A tryptophan, with a phenylalanine directly after it in the chain, stood out in the largely helical binding site of the target, a bacterial thiol-disulfide oxidoreductase. The binder was a 92-residue minibinder. All structures and binding outcomes described here came from prediction, and none was measured.

Target sequence: MKPLLLFDGYCLLCQASVHFILKYERDDSLQFAPLHAEISQKILSEHGLDSNYVDSLVFYNGKECLVKSDAALMAASYLKLPWSILKFLSVLPKFLRDPVYDWIAKNRYRWFGKDTSCLLPTPELENRFHQD

Starting binder sequence: SKKFKKRILREMKRTTKDISKLIKKIKKLKKGKGPKKRLLLLLQLIIFLSFVFMFIMMLEDDIDDEEDKKKLEKIKKKAEKQFKMMKKLMKQ

A model of the two together, with the target as the first chain:
């Protein structure tokens, strides 16, 4: 199955990040779904994740869910060079990188804004997005 | 979309103003105030600049409007100056 990135569709930082991935991705293997979409909620429920993770990025590979900084770094591994080098930040232990991730996630709306509408793909990209 | 790109430019301009405020705060703390607070402000500065550069790269070559291109270039020049200042503050 193609890898699926679950993201906060109302967060301007997250919308910009998805656009960055789409611009600098190595290939079109990544799929996207907003966290509020039915498919995303079903995946989260099946893996024992709850509403507390709705504030966090999730990377789903068909078997397991990666969360927080793990999800972000896995998503970065799908980018062209030099951006895919960011995956090597995984050498840092989780107790160092997840608090930084959590701090950004906690403040994402205050720092960068919230959109009243969820990110919508262009017609050319509809097959990359799972929106319900 | 064009509306989304204009929204990002507005937020980038606001963020560069916040970065300038952070730099001023960090300079004041150099005079002997708490090292933990200074480290936290430096980390916030790194985060804000990182996202400003991400926004620049996302928009680069995707803006058709000439006024918006000028706004992006102005933001880029300001961010580059702020990045140099951040490096200087980190060595202290």
């Amino acid at each position: 199955m193609k890898p699926l990135l679950l993201f906060d569709g109302y967060c301007l930082l997250c919308q910009a990040s998805v656009h960055f991935i789409l611009k600098y991705e190595r290939d079109d293997s990544l799929q996207f779904a907003p966290l509020h979409a039915e498919i995303s909620q079903k995946i989260l429920s099946e893996h024992g994740l709850d509403s507390n993770y709705v504030d966090s990025l999730v990377f789903y590979n068909g078997k397991e869910c990666l969360v927080k900084s793990d999800a972000a770094l896995m998503a970065a591994s799908y980018l062209k060079l030099p951006w895919s080098i960011l995956k090597f930040l995984s050498v840092l232990p989780k107790f160092l990188r997840d608090p930084v991730y959590d701090w950004i996630a906690k403040n994402r709306y205050r720092w960068f804004g919230k959109d009243t509408s969820c990110l919508l793909p262009t017609p050319e990209l509809e097959n990359r997005f799972h929106q319900d | 979309s064009k509306k989304f790109k204009k929204r990002i430019l507005r937020e980038m301009k606001r963020t560069t103003k916040d970065i300038s405020k952070l730099i001023k705060k960090i300079k004041k703390l150099k005079k002997g105030k708490g090292p933990k607070k200074r480290l936290l402000l430096l980390l916030q500065l790194i985060i804000f600049l990182s996202f400003v550069f991400m926004f620049i790269m996302m928009l680069e070559d995707d803006i058709d409007d000439e006024e918006d291109k000028k706004k992006l270039e102005k933001i880029k020049k300001k961010a580059e100056k702020q990045f140099k200042m951040m490096k200087k503050l980190m060595k202290q």

In the starting model, binder helix 1 gathered Phe4, Arg7, Ile8 and Glu11 around target Leu12. Helix 2 laid a mostly hydrophobic face across the target, from Trp103, Trp111 and Phe112, past Leu13 and Ala16, to Phe20 and Tyr24, and the following loop met target Lys23. Each variant was compared with the parent sequence, meaning the best design at that point.

R7M+E11Q+M57E was predicted to be neutral, and the parent sequence was kept. Binder Met7 gave up the arginine's hydrogen bond to the target Lys114 backbone, while Gln11 gained one to the target Trp111 backbone. Binder Glu57 hydrogen-bonded to target Tyr24 but lacked the methionine's contact with Trp83, so gains and losses may have cancelled.

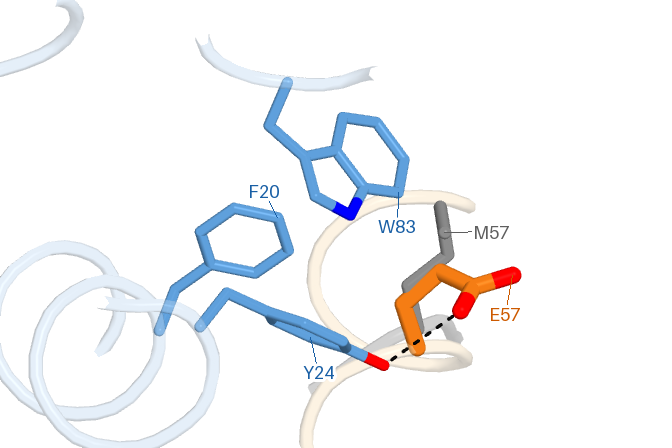
M57E is shown with the old side chain in gray, the new one in orange, and target Phe20, Tyr24 and Trp83 in blue. Each close-up shows one of several predicted models, with close polar atoms joined by dashes; the text goes by what most predictions agree on, which may be fewer bonds.

K3R+R7M+M57E was predicted to bind far worse. The binder could not be placed reliably, leaving no contacts to explain the result. This variant differed from the previous one only in carrying K3R and lacking E11Q, and either difference could have mattered.

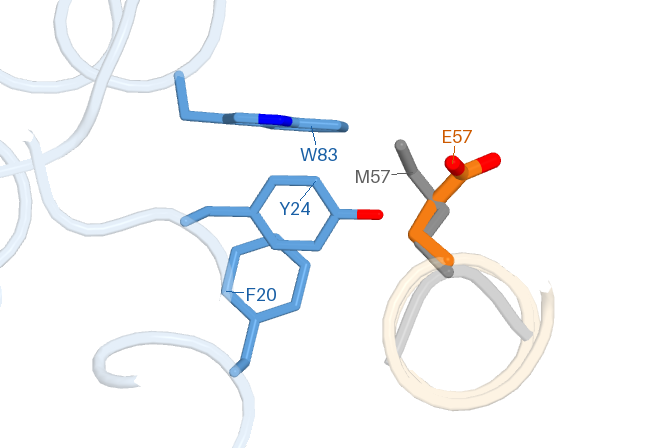
M57E is shown near target Phe20, Tyr24 and Trp83, with the variant superimposed on the parent's pose.

R14M+I47L+F51Y was computed to be strongly unfavorable and gave no dependable binding mode. In the parent, binder Arg14 had hydrogen-bonded to the target Trp111 backbone, while Ile47 and Phe51 had both rested against target Ile104. Removing that bond, reshaping the aliphatic side chain or adding a hydroxyl in nonpolar surroundings could each have contributed.

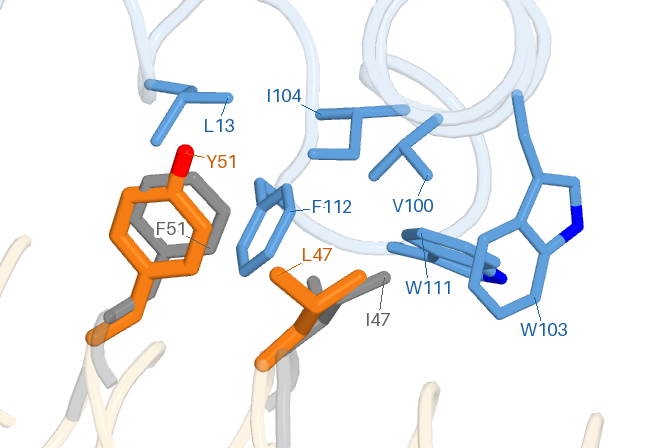
F51Y and I47L are shown among target Leu13, Val100, Trp103, Ile104, Trp111 and Phe112.

E11Q+I63L was predicted to bind far better and became the parent sequence. Binder Gln11 stayed against target Leu12, reached Phe112 and hydrogen-bonded to the Trp111 backbone, although binder Arg7 lost its bond to target Lys114. Unlike a carboxylate, the glutamine amide can donate a hydrogen bond to a backbone carbonyl, and it is easier to bury beside an aromatic ring. Binder position 63 made no lasting target contact before or after, so E11Q was the likelier cause, though it was not tested alone.

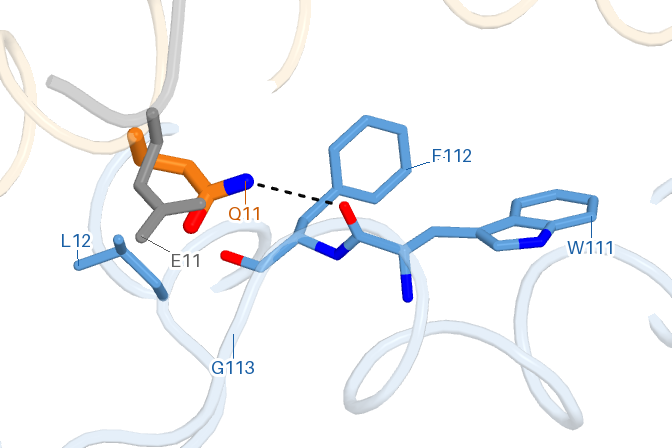
E11Q is shown with target Leu12, Trp111, Phe112 and Gly113.

R7E+Q44Y was predicted to be highly deleterious. Binder Glu7 still met target Leu12, but Tyr44 touched only target Trp103, whereas the parent's glutamine had also reached Trp111. The hydrogen bond from binder Gln11 disappeared as well. The larger ring may have fitted poorly beside the tryptophans, or the reversed charge may have been repelled by nearby target Asp115.

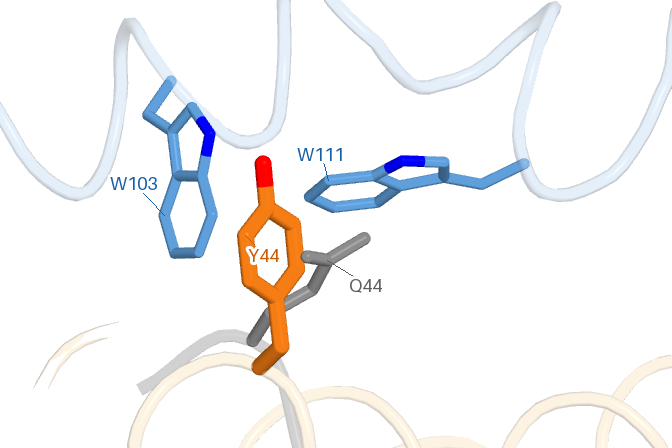
Q44Y is shown beside target Trp103 and Trp111.

F4L+F51Y+L59I was predicted to bind much worse. Binder Phe4 had covered target Leu12, Gln15 and His19, but Leu4 only grazed His19. Binder Tyr51 lost target Ile104, and position 59 remained peripheral. Binder Ile8 and Gln11 also came away from target Leu12, suggesting that helix 1 was less well seated.

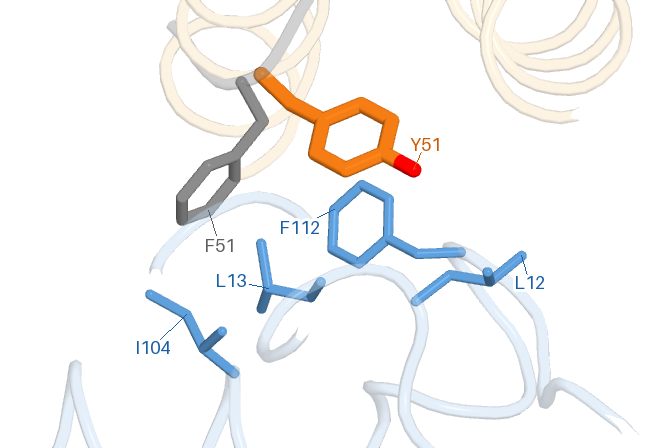
F51Y is shown with target Leu12, Leu13, Ile104 and Phe112.

F48I+F55L was predicted to be severely damaging. Binder Ile48 retained target Trp111 and Phe112, but Leu55 lost target Leu13 and scarcely reached Ala16. Elsewhere, binder Gln11 lost its backbone partner and Phe51 separated from target Ile104. Shrinking both aromatic residues together may have left the face of helix 2 underfilled.

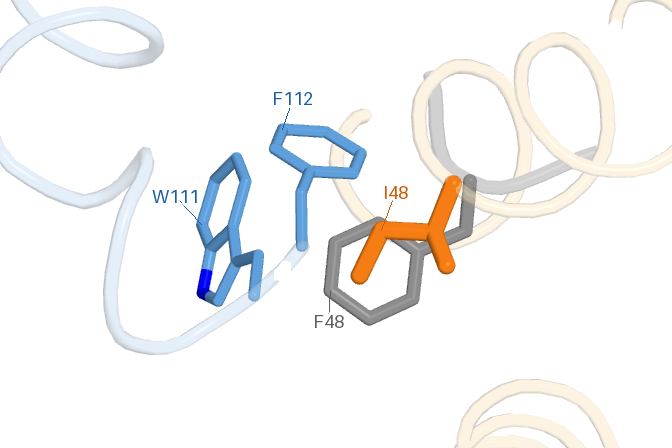
F48I is shown next to target Trp111 and Phe112.

F4T+I47L was computed to be very unfavorable. The small, polar binder Thr4 made only glancing contacts in place of the phenylalanine's broad ones. Binder Leu47 kept target Ile104 but shifted from Trp103 toward Trp111 and Phe112, and binder Phe51 lost target Ile104. Leucine and isoleucine are equal in size but branch differently, which may have disturbed neighboring packing, although losing Phe4 could have been enough.

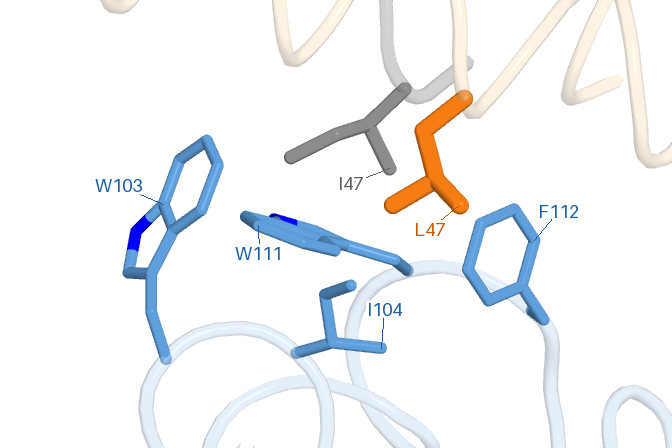
I47L is shown among target Trp103, Ile104, Trp111 and Phe112.

I47K+F48D+M54E was predicted to bind far worse, and no reliable complex emerged. All the replaced binder residues had lain on largely nonpolar surface, including Met54 against target Ala16, Ser17 and Phe20. The cost of stripping water from several charges at once was a plausible cause, but no single position could be blamed.

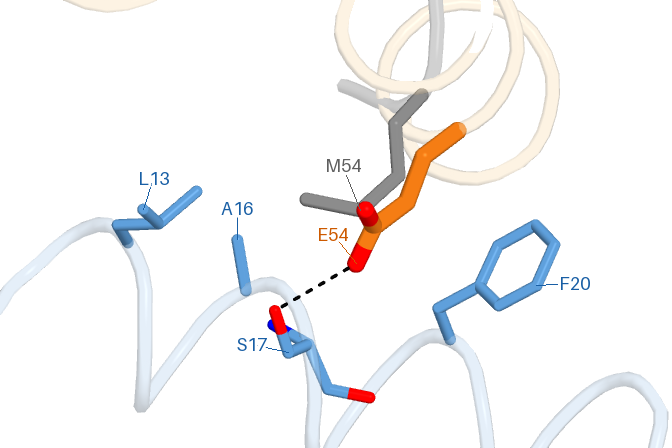
M54E is shown with target Leu13, Ala16, Ser17 and Phe20.

F48M+F51W+M57Y was predicted to be strongly deleterious. Binder Met48 preserved the contacts at its position, but Trp51 lost target Ile104. Binder Tyr57 kept only a backbone hydrogen bond to target Tyr24, forfeiting the methionine's packing against Phe20, Tyr24 and Trp83. The bigger rings thus reached less of the target, suggesting that shape mattered more than bulk.

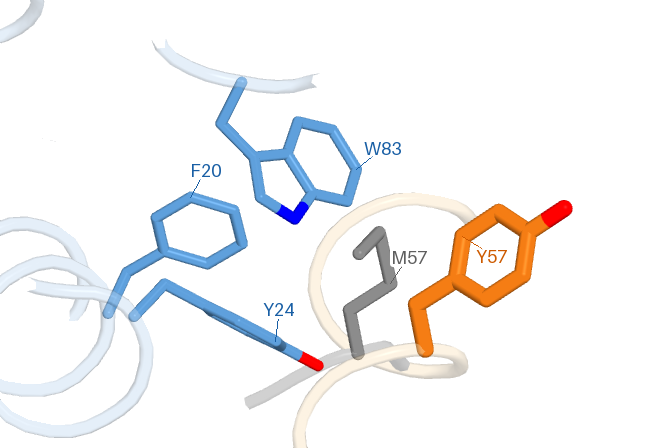
M57Y is shown near target Phe20, Tyr24 and Trp83.

L40V+F48K+E60R was predicted to be tolerated, but was not carried forward. Binder Val40 met target Trp103, and Arg60 kept the hydrogen bond to target Lys23, which used the binder's backbone and so needed no particular side chain. Binder Lys48 still lay against target Trp111, presumably through its aliphatic stem. It lost target Phe112, but binder Thr15 picked up that residue and bonded to the target Trp111 backbone, perhaps compensating.

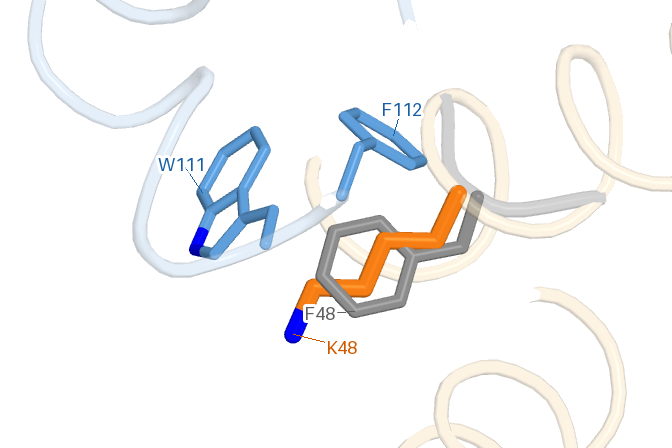
F48K is shown beside target Trp111 and Phe112.

F4L+M54V was predicted to be very damaging. Binder Leu4 left target Leu12, Gln15 and His19 for Leu119, and binder Ile8 also lost target Leu12. The shorter binder Val54 retained target Phe20 but not Ala16 or Ser17. As with the earlier replacements of Phe4, helix 1 appeared less securely placed without the ring, although the change in helix 2 may have shared responsibility.

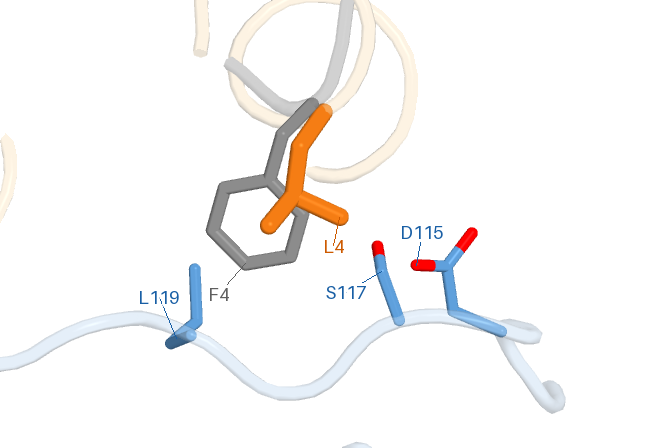
F4L is shown with target Asp115, Ser117 and Leu119, the parent binder being superimposed on the variant's pose.

M54L+L59A+D62N was computed to be highly unfavorable. Binder Leu54, like valine, contacted only target Phe20, and Ala59 had no consistent partner. Binder Asn62 could not keep the aspartate's salt bridge to target Lys23, but binder Asp61 took it over. With the charge pairing replaced, the loss of methionine's long, flexible reach was a reasonable, though unproven, explanation.

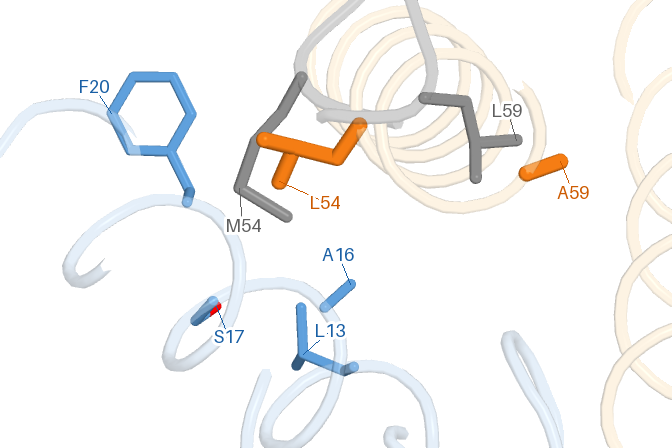
M54L and L59A are shown with target Leu13, Ala16, Ser17 and Phe20.

Q44L+F55L was predicted to be neutral, leaving the parent sequence unchanged. Binder Leu44 lay against target Trp103 and Trp111 as glutamine had, so the amide seemed dispensable. Binder Leu55 again only brushed target Ala16. The earlier penalty for F48I+F55L therefore probably involved F48I or the pairing, unless Q44L offset a cost here.

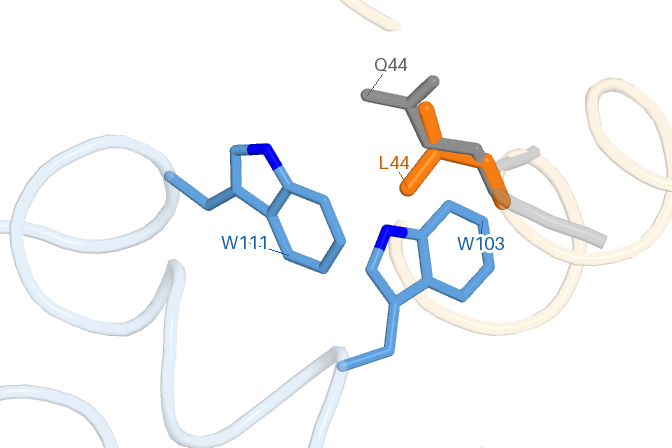
Q44L is shown next to target Trp103 and Trp111.

K3R+R7M+M58V was predicted to be advantageous and became the parent sequence. Where Lys3 had made no persistent contact, binder Arg3 formed a salt bridge with target Asp115, and binder Met7 spanned target Leu12 and Asp115. Binder Val58 exchanged target Ala16 for Phe20 while keeping His19 and its backbone bond to Lys23, and binder Phe4 gained target Ala16. Better anchoring of helix 1 may have contributed. K3R and R7M had earlier been part of a far worse variant, with M57E and without Gln11, so their effect appeared to depend on context.

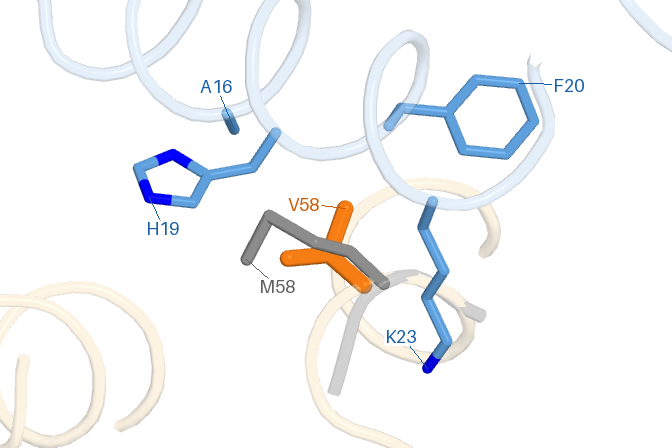
M58V is shown among target Ala16, His19, Phe20 and Lys23.

F4Y+Q44D was predicted to bind much worse. Binder Tyr4 retained only target His19, suggesting that an aromatic ring was not sufficient once it carried a hydroxyl. Binder Asp44 hydrogen-bonded to target Trp103, but binder Leu43 and Ile47 both lost that tryptophan. The new polar contact was probably a poor exchange for hydrophobic cover of the indole.

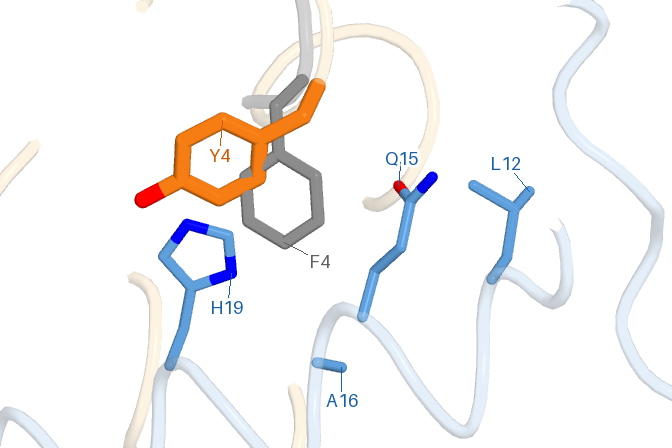
F4Y is shown with target Leu12, Gln15, Ala16 and His19.

R3S+F51K was predicted to be severely deleterious. Binder Ser3 lost the salt bridge to target Asp115. Binder Lys51 still ran alongside target Leu13 and Phe112, but missed Ile104 and brought a charge into nonpolar surroundings. Both changes were plausible costs, and their shares could not be separated.

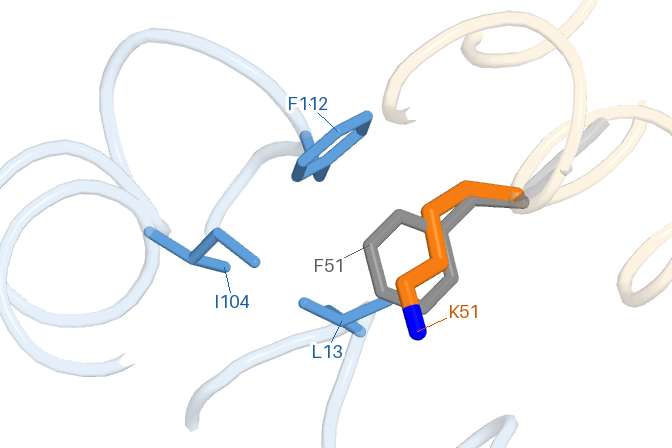
F51K is shown near target Leu13, Ile104 and Phe112.

I8L+Q44R+V58I was predicted to be tolerated and was not adopted. Binder Ile58 added target Ala16 to the valine's contacts, while binder Leu8 and Met7 lost target Leu12. Binder Arg44 stayed against target Trp103 and Trp111 but approached the like charge of Arg110. Modest gains and losses may have balanced.

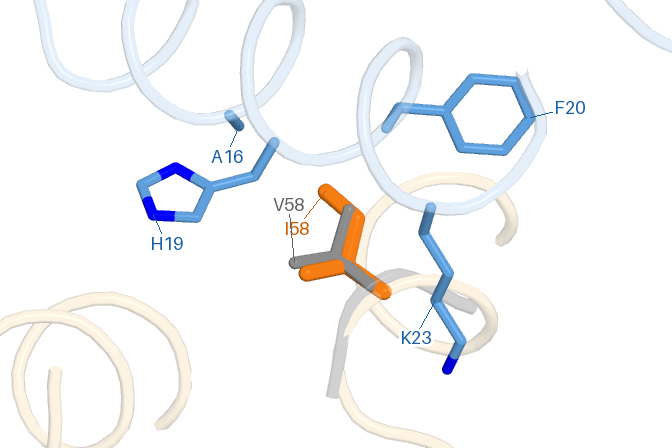
V58I is shown with target Ala16, His19, Phe20 and Lys23.

R3L+F55L+D62Q was computed to be strongly unfavorable, with no trustworthy placement of the binder. In the parent, binder Arg3 and Asp62 had formed salt bridges with target Asp115 and Lys23, respectively. Because F55L had been tolerated alongside Q44L, removal of these charges was the more likely cause, although the smaller side chain at 55 could have added to it.

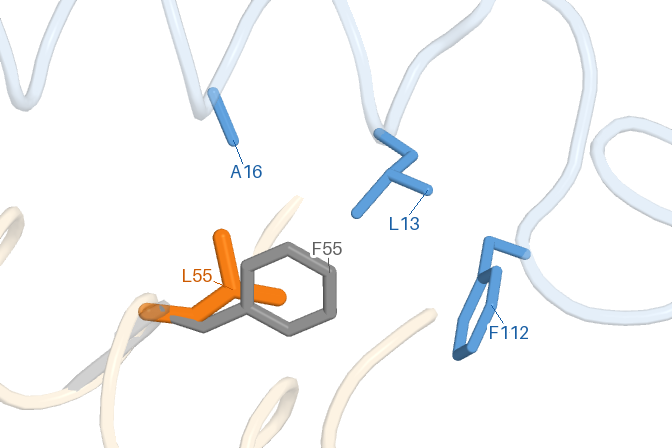
F55L is shown near target Leu13, Ala16 and Phe112, with the variant overlaid on the parent's pose.

The best design overall carried K3R+R7M+E11Q+M58V+I63L. It was predicted to bind far better than the starting design, and its interface was modelled with confidence.

Final binder sequence: SKRFKKMILRQMKRTTKDISKLIKKIKKLKKGKGPKKRLLLLLQLIIFLSFVFMFIMVLEDDLDDEEDKKKLEKIKKKAEKQFKMMKKLMKQ

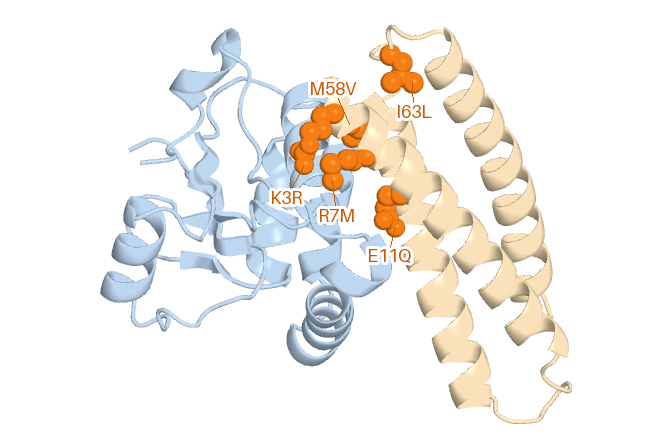
The whole final complex is shown with the target in pale blue, the binder in pale orange and the side chains that differ from the start as orange spheres.

Taken together, the predictions favored a closely fitted hydrophobic face with polar anchors at its edges, although mutations always came in groups and individual roles were inferred. On binder helix 1, they favored phenylalanine at 4 against target Leu12 and His19, and a neutral hydrogen-bond donor, glutamine, at 11 for the target Trp111 backbone. On helix 2, they favored Ile47 against target Trp103 and Ile104, Phe51 among target Leu13, Ile104 and Phe112, and a flexible Met54 across target Ala16, Ser17 and Phe20. An aliphatic residue at binder position 58 suited target His19 and Phe20. At the edges, binder Arg3, with Met7 nearby, complemented target Asp115, and binder Asp62 complemented target Lys23.

There was some latitude in the binder, since particular combinations tolerated leucine or arginine at 44, lysine at 48, leucine at 55 and glutamate at 57. The predictions disfavored every variant that replaced binder Phe4, Ile47, Phe51 or Met54, even conservatively. They also argued against tyrosine or aspartate at 44, shrinking Phe48 and Phe55 together, placing charges in the center of the hydrophobic face, and removing the charged residues that formed the flanking salt bridges.